# Recognizing the strand edges of a fish YEATS domain

The target is a YEATS domain-containing protein from a teleost fish, and the sequence used here may be just one domain of it. The site consists mainly of beta strands and nearby loops, where both backbone and side chains are available to a partner.

Target sequence: PPHQCTVQVKLELGHRAQLRKKVTSEGFTHDWMVFVRGPETGDIQHFVDKVVFRLHESFPKPKRVCKEPPYKVEESGYAGFLMPIEVYFKNKEEPRKVCFNYDLFLNLEGNPPVNHLRCEKLTFNNPTKEFRRKLIKAGGVR

Starting binder, 77 residues: MKIYATKKDDKITLRVEGENRSFEVEASNFNPDRPGYSIRVYFEDDDGKFYMAEARIDAEGRLRIELRRLKREREYQ

This is the structural model for those sequences.
Amino acid sequence: PPHQCTVQVKLELGHRAQLRKKVTSEGFTHDWMVFVRGPETGDIQHFVDKVVFRLHESFPKPKRVCKEPPYKVEESGYAGFLMPIEVYFKNKEEPRKVCFNYDLFLNLEGNPPVNHLRCEKLTFNNPTKEFRRKLIKAGGVR
Amino acid sequence: MKIYATKKDDKITLRVEGENRSFEVEASNFNPDRPGYSIRVYFEDDDGKFYMAEARIDAEGRLRIELRRLKREREYQ
């Protein structure tokens, strides 16, 4: 059958990065924080099961799992990298997750701190009744 | 199962359609000077096979799409 119900939700993915005043004993020059959140008008925990941040292999325990908000990771480092961020849904049907290959870039010396935000729009067409309820409760719109 | 991707201005959309349901991700603020950002959707077909669909913009500003069958279930999970 054609589309009978469509629900849209928004995810905000972003990061901040700044030079440290003192380099760490490991040689790290920057502090950074990466996150996944909802817009102010919604609570994505209603439809998000967990968020997995896959850090560069050089980090200890590079698979960082946030089962509840805040979905974020704070670390120190010296280089940017592409970070797969997996967002798992409270959905018993497909899709069960989406992955963003997030560009975690650092500011060059002399440049202002990074404060970067991406707004991604997710559209579920004809979700199950159970999942639709969760999407709407999170602030999803028809 | 059908997979579509489109590019409009600085946005890309990746859509996966099944018989009764579909899912779409629209990503914005693509920067061709930093072409590593991408969107991936993982799914299982009716035969129990696992796939990954990816959409990205390359350094020339071109929309690139990949559909790859996953050899192991753990790549899906």

In the starting complex, the binder's strand 3 pairs with the target's backbone from Lys121 to Asn125, and its strand 4 pairs at the target's Cys99 and Asn101. All structures and outcomes here express a model's prediction of the interface, and none comes from an experiment.

Each candidate is made from, and compared with, the baseline: the leading design at that point, initially the starting binder. Substitutions always refer to the binder.

## Candidate 1: E24A and F43V

E24A with F43V leaves the prediction essentially unchanged, and the baseline stays. Ala24 keeps the backbone hydrogen bonding that Glu24 makes with the target's Thr123, as suits an interaction that needs no side chain. Val43 rests against the target's Glu94 and Pro95, where Phe43 only brushes Glu94, but the added contact brings no net benefit.

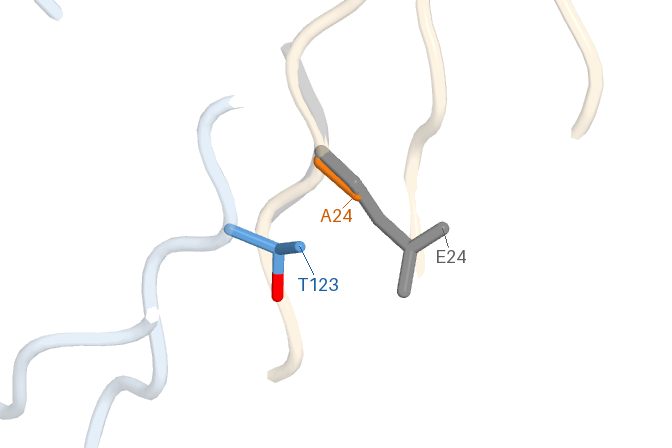
E24A beside the target's Thr123, with the old side chain gray, the new one orange and target residues blue, as in all the close-ups. These views use one predicted model apiece and draw its polar contacts as dashes; a bond that most other predictions lack is treated as absent in the text.

## Candidate 2: N20V and Y37Q

Combining N20V and Y37Q produces a large predicted loss. In the baseline, the backbone of binder Asn20 hydrogen-bonds to the target's Asn126, and binder Tyr37 lies against the target's Arg118. Glutamine gives up a ring that can stack on arginine, but the candidate cannot be placed reliably and neither substitution can be singled out.

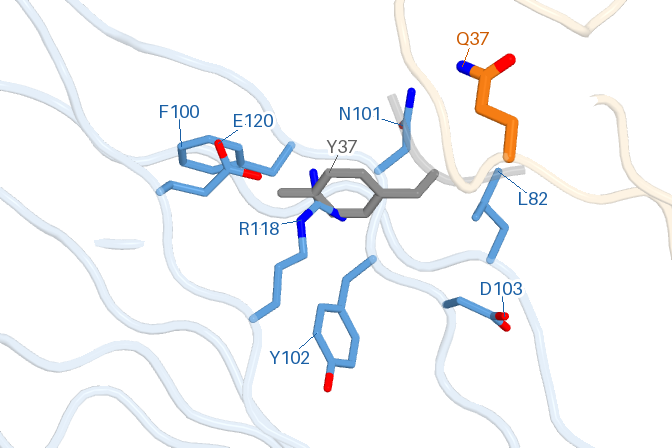
Y37Q among target residues including Phe100, Asn101, Asp103 and Arg118.

## Candidate 3: E24D and E75R

A large predicted loss follows E24D and E75R. Aspartate is a poor strand former and might disturb the pairing of position 24 with the target's Thr123. Arginine reverses the charge of a loop residue that grazes the target's positive Lys97. Both explanations are conjecture, since no dependable arrangement of the complex emerges.

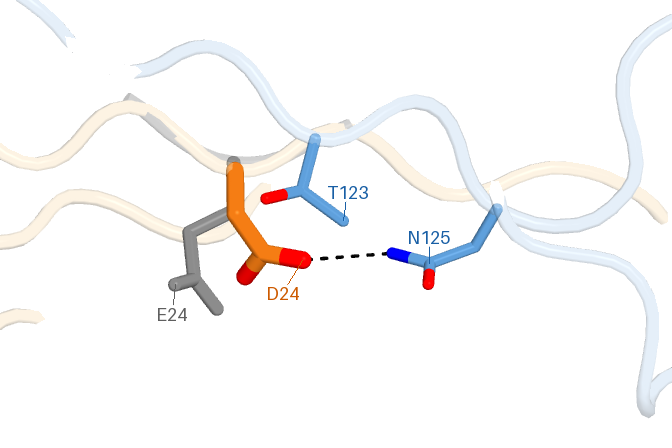
E24D near the target's Thr123 and Asn125.

## Candidate 4: V25A and Y37L

V25A and Y37L together are neutral in the prediction. Binder Val25 sits on the target's hydrophobic Phe100 and Leu122, which the smaller alanine only skims. Leu37 likewise makes lighter contact with the target's Arg118 than tyrosine does. Binder Ala27 now meets Phe100, perhaps compensating. The starting design remains the baseline.

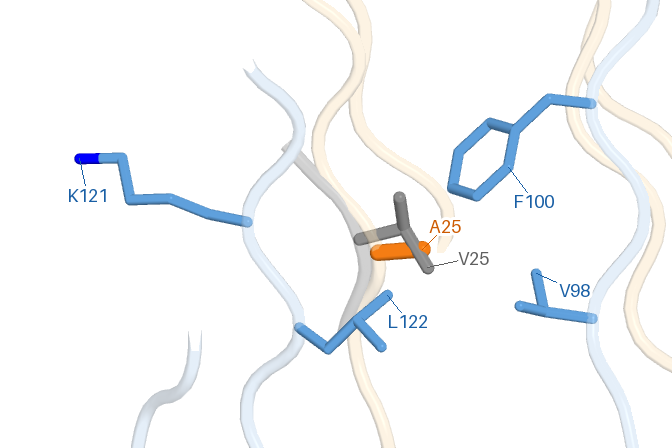
V25A facing the target's Val98, Phe100, Lys121 and Leu122.

## Candidate 5: R15S and A27H

With R15S and A27H, the predicted loss is large. Position 15, on strand 2, has no lasting contact with the target in either form. Ala27 just reaches the target's Glu120, whereas His27 hydrogen-bonds to it and leans on Arg118. The binder also shifts, suggesting that histidine may be too bulky for the original fit, though an effect of R15S on the fold remains possible.

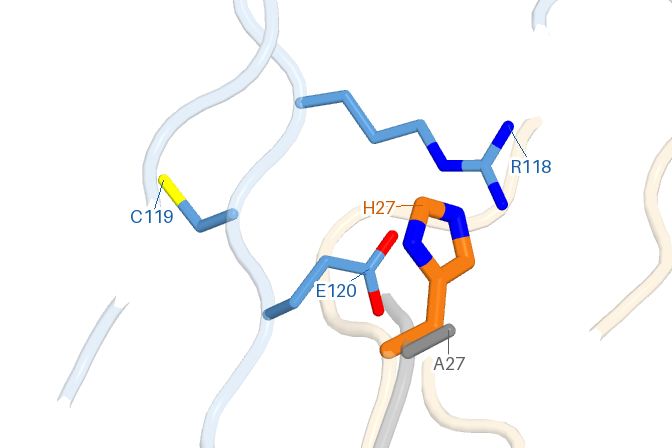
A27H beside the target's Arg118, Cys119 and Glu120.

## Candidate 6: N20T, I39S and Y76R

N20T, I39S and Y76R give a large predicted loss, and the binder's position becomes uncertain. In the baseline, the backbones of binder Asn20 and Tyr76 bond to the target's Asn126 and Lys97 respectively, while binder Ile39 covers the target's Phe100. Polar serine is a poor partner for that ring, and arginine adds positive charge near the target's Arg96. Any of the substitutions could be responsible.

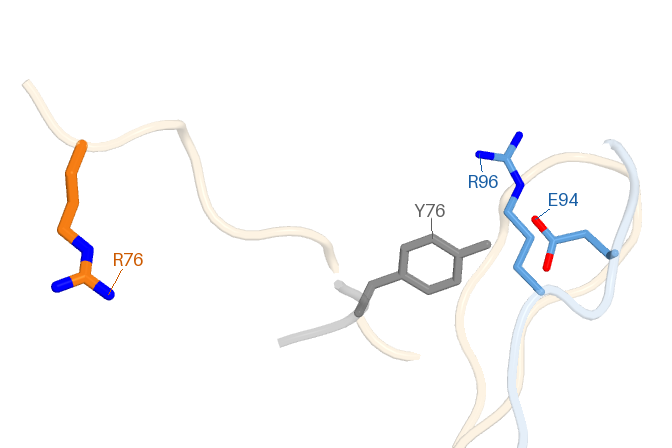
Y76R near the target's Glu94 and Arg96, with the variant laid onto the earlier design's pose.

## Candidate 7: S38F and Q77E

S38F with Q77E yields a predicted gain and becomes the baseline. Phe38 preserves serine's backbone pairing with the target's Asn101 and spreads its ring over Pro84, Cys99 and Asn101, plausibly burying more surface. At the binder's C terminus, Glu77 loses the backbone bond from Gln77 to the target's Tyr88. Elsewhere, binder Arg34 meets the target's Leu82, and binder Glu44 forms a salt bridge with the target's Arg96. The credit belongs to the pair.

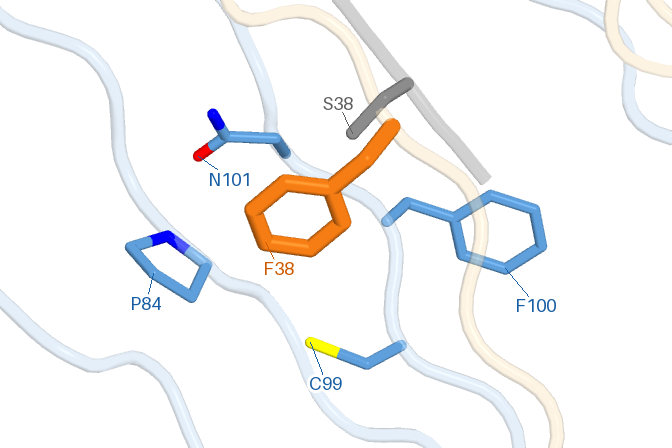
S38F over the target's Pro84, Cys99, Phe100 and Asn101.

## Candidate 8: V25A and F38L

Neither gain nor loss is predicted for V25A with F38L, so the baseline holds. Ala25 again loosens contact with the target's Phe100 and Leu122. Leu38 keeps the backbone pairing with the target's Asn101 but lacks the ring's broad contact. Binder Phe23 now reaches the target's Val98, and binder Tyr37 its Cys99 and Asn101, so neighbors may be making up the difference.

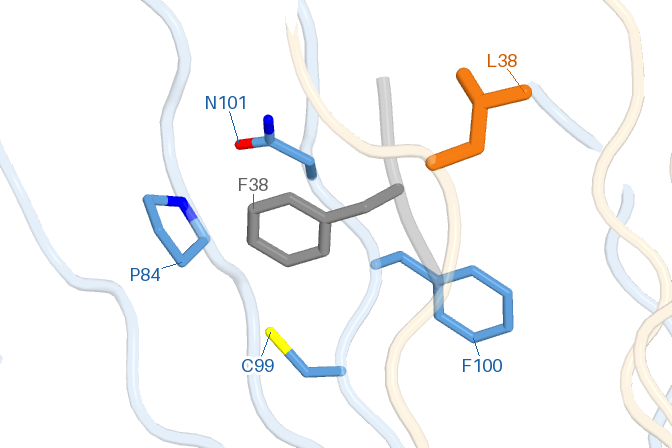
F38L beside the target's Pro84, Cys99, Phe100 and Asn101.

## Candidate 9: T6S, R21V and E24N

T6S, R21V and E24N come out level with the baseline and are not carried forward. Binder position 6 stays clear of the target, and Asn24 still pairs with the target's Thr123. Val21 exchanges arginine's hydrogen bond to the backbone of the target's Asn126 for contact with Glu94 and Pro95. Binder Asn20 also lets go of Asn126, while binder Val41 gains contact with Pro95. The exchanges appear to balance.

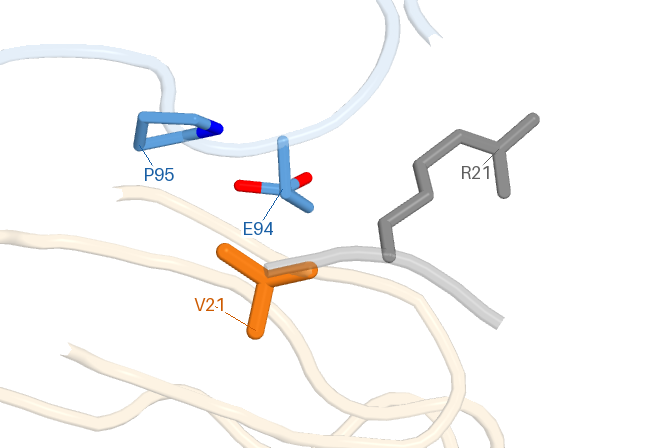
R21V near the target's Glu94 and Pro95, with the old binder laid onto the new pose.

## Candidate 10: N20D and F38L

The prediction for N20D with F38L is a large loss. The binder moves: Asp20 no longer holds the target's Asn126, binder Arg21 releases it too, and Leu38 leaves the target's Asn101 for Pro112. Since leucine is tolerated in candidate 8, suspicion falls on the new negative charge at position 20, although that substitution is not tested alone.

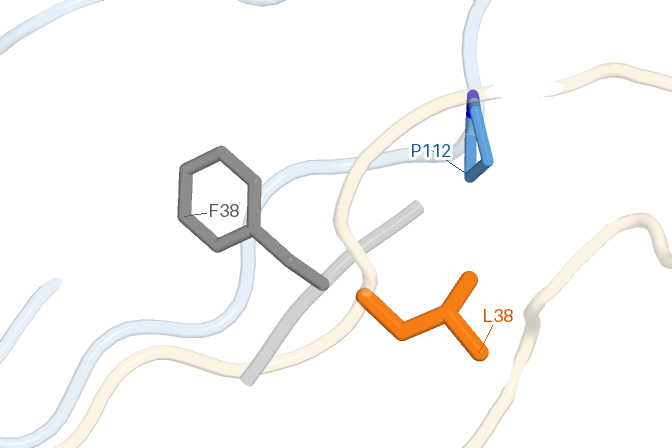
F38L and the target's Pro112, with the old binder laid onto the new pose.

## Candidate 11: E24W and F38M

E24W and F38M bring a large predicted loss. Both positions retain their backbone pairing, and Trp24 adds side-chain contact with the target's Thr123. Met38 touches the target's Asn101 but misses Pro84 and Cys99, as the tolerated leucine also does. Binder Glu44 gains a backbone bond to the target's Glu94, with their like charges close together. These contacts do not clearly account for so large a drop.

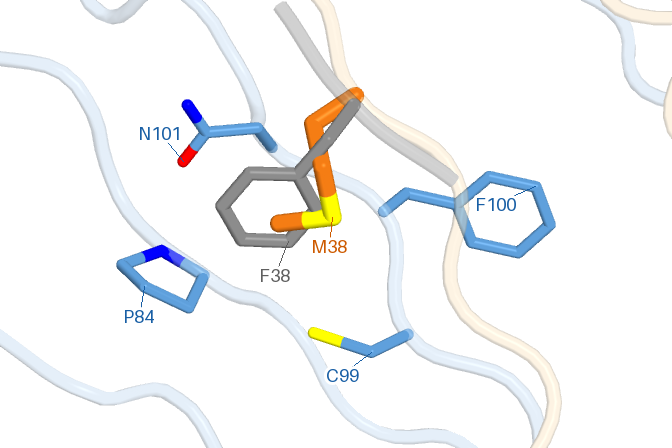
F38M beside the target's Pro84, Cys99, Phe100 and Asn101.

## Candidate 12: F30E, F38L and I39V

F30E, F38L and I39V deliver a predicted gain, and all three enter the baseline. Phe30, in a binder loop, has no stable partner on the target. Glu30 forms a salt bridge with the target's Arg118 and a hydrogen bond with His116, a natural match for a carboxylate. Leu38 keeps its backbone pairing, and Val39 settles on the target's Phe100, which Ile39 only grazes in the preceding baseline.

Binder Lys11, Ser28 and Asn31 also acquire hydrogen bonds, to the target's Cys119, Glu120 and Asp103 respectively. This polar network is a likely contributor, though no substitution is isolated.

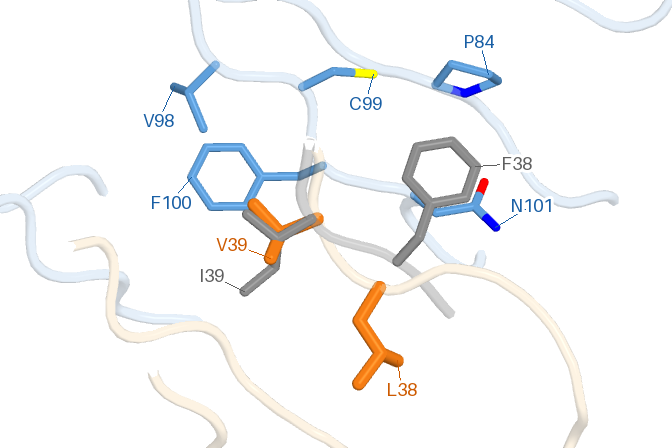
F38L and I39V along the target's Pro84, Val98, Cys99, Phe100 and Asn101.

## Candidate 13: N20V and M52A

Introducing N20V and M52A causes a large predicted loss, with no trustworthy placement of the binder. Asn20 supplies the baseline's backbone bond to the target's Asn126, while Met52, on strand 5, has no regular contact with the target. Shortening methionine could weaken the binder's own structure, but this pair cannot separate the two effects.

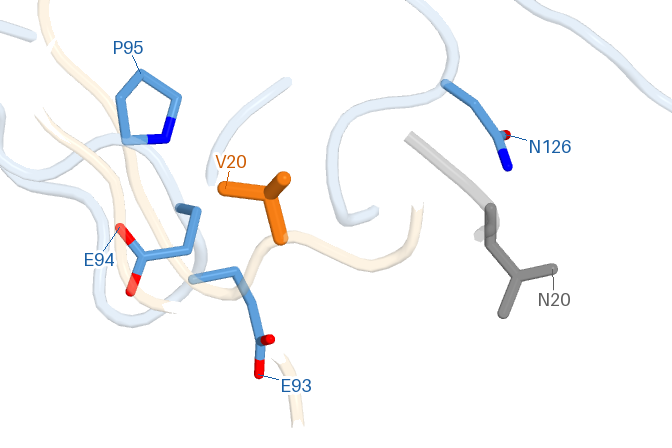
N20V near the target's Glu93, Glu94, Pro95 and Asn126, with the variant laid onto the earlier design's pose.

## Candidate 14: N20V and V25A

For N20V with V25A, the prediction hardly moves and the baseline is retained. Val20 keeps the backbone bond to the target's Asn126. Ala25 thins the contact with the target's Val98, Phe100 and Leu122, while binder Lys11 gains a salt bridge to the target's Glu120. Valine can thus be accommodated at position 20, which points toward M52A in candidate 13 and, less directly, Y37Q in candidate 2.

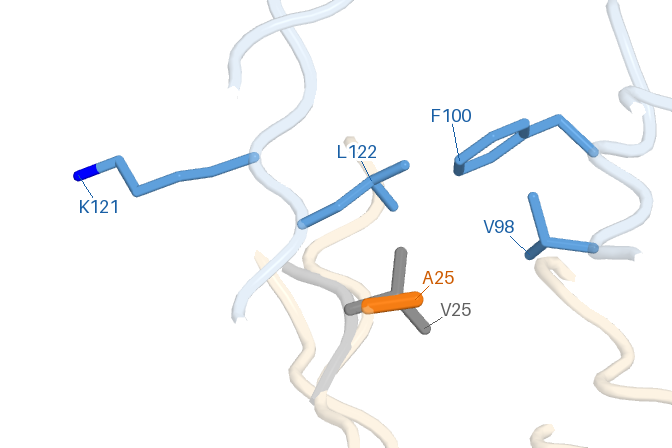
V25A opposite the target's Val98, Phe100, Lys121 and Leu122.

## Candidate 15: R40Q and E44K

R40Q and E44K make no appreciable predicted difference and are set aside. Gln40 pairs with the backbone of the target's Cys99 just as arginine does. Binder Glu44 lies between a favorable charge, the target's Arg96, and an unfavorable one, its Glu94. Lysine removes both attraction and repulsion, and only brushes Glu94, so the effects may cancel.

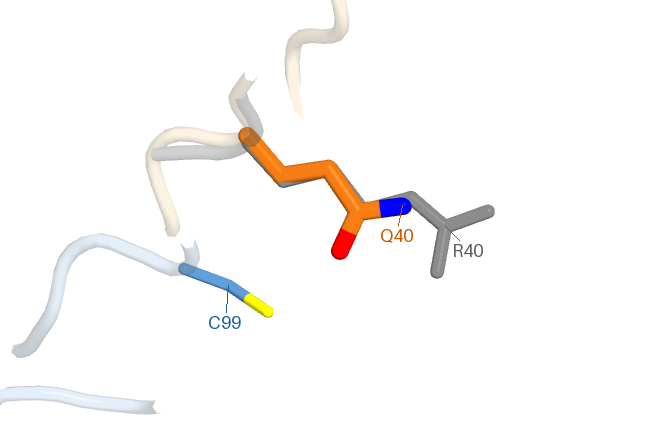
R40Q beside the target's Cys99.

## Candidate 16: R21V and E44K

Pairing R21V with E44K results in a predicted gain and a new baseline. Val21 gives up arginine's contacts with the target's Asn126 and Thr128 to lie against Glu94 and Pro95. Lys44 loses the salt bridge to the target's Arg96, but keeps the backbone bond to Glu94 and rests against it without like-charge repulsion. Binder Tyr76 adds a hydrogen bond to the same glutamate.

Each substitution has already appeared in a neutral candidate with other partners. Their convergence on one target loop suggests that they cooperate.

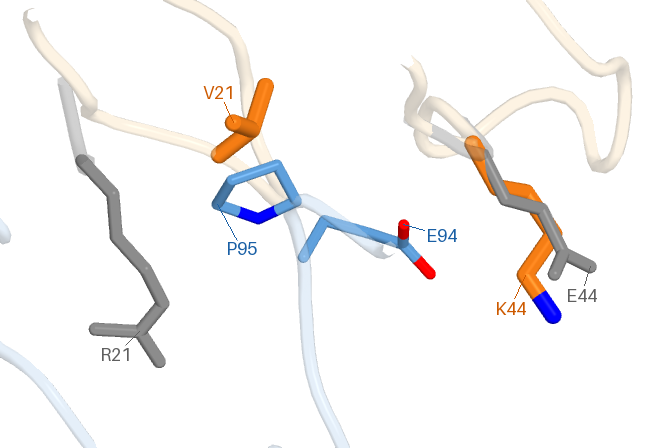
R21V and E44K around the target's Glu94 and Pro95, with the old binder laid onto the new pose.

## Candidate 17: S28Q and F43L

S28Q with F43L is predicted to match the baseline, which stays in place. Gln28 keeps a backbone bond to the target's Glu120, loses serine's side-chain contacts with Glu120 and Arg118, and bonds to the backbone of Cys119 as binder Lys11 releases it. Leu43 covers the target's Glu94 and Pro95 as phenylalanine does, suggesting that an aromatic ring is dispensable here.

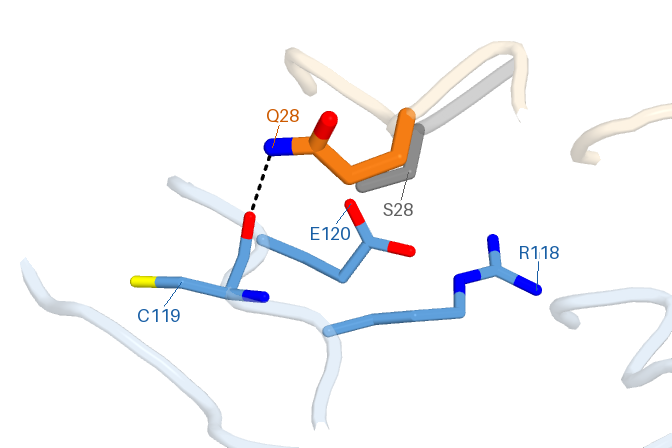
S28Q beside the target's Arg118, Cys119 and Glu120.

## The resulting design

The best design overall is candidate 16, carrying R21V, F30E, S38L, I39V, E44K and Q77E. It shows a large predicted gain over the start, and its interface is modelled with confidence.

Final sequence: MKIYATKKDDKITLRVEGENVSFEVEASNENPDRPGYLVRVYFKDDDGKFYMAEARIDAEGRLRIELRRLKREREYE

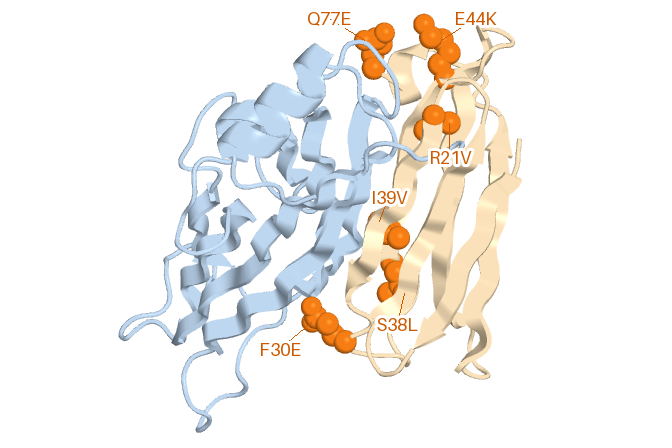
The whole final complex, with the target pale blue, the binder pale orange and side chains that differ from the start as orange spheres.

## What the target wants from a binder

The predictions favor backbone pairing along both target strands. Binder positions 22, 24 and 26 meet the target's Asn125, Thr123 and Lys121, while 38, 40 and 42 meet Asn101, Cys99 and Arg96–Lys97. Side chains have some latitude here: alanine or asparagine serves at 24, phenylalanine or leucine at 38, and glutamine at 40.

Between these strands, the favored side chains are hydrophobic. Binder Phe23 covers the target's Phe89, Pro95, Leu122 and Phe124, and binder Val25, Ala27 and Val39 surround its Phe100, with alanine tolerated at 25. At one end, glutamate at binder position 30 complements the target's His116 and Arg118. At the other, the target's Glu94–Pro95 loop suits valine at 21 together with lysine at 44, beside a nonpolar residue at 43.

The predictions caution against aspartate at binder position 20, aspartate or tryptophan at 24, histidine at 27, glutamine at 37, serine at 39, arginine at 75 or 76, and trimming Met52. Each appears only alongside other substitutions, so these warnings remain provisional.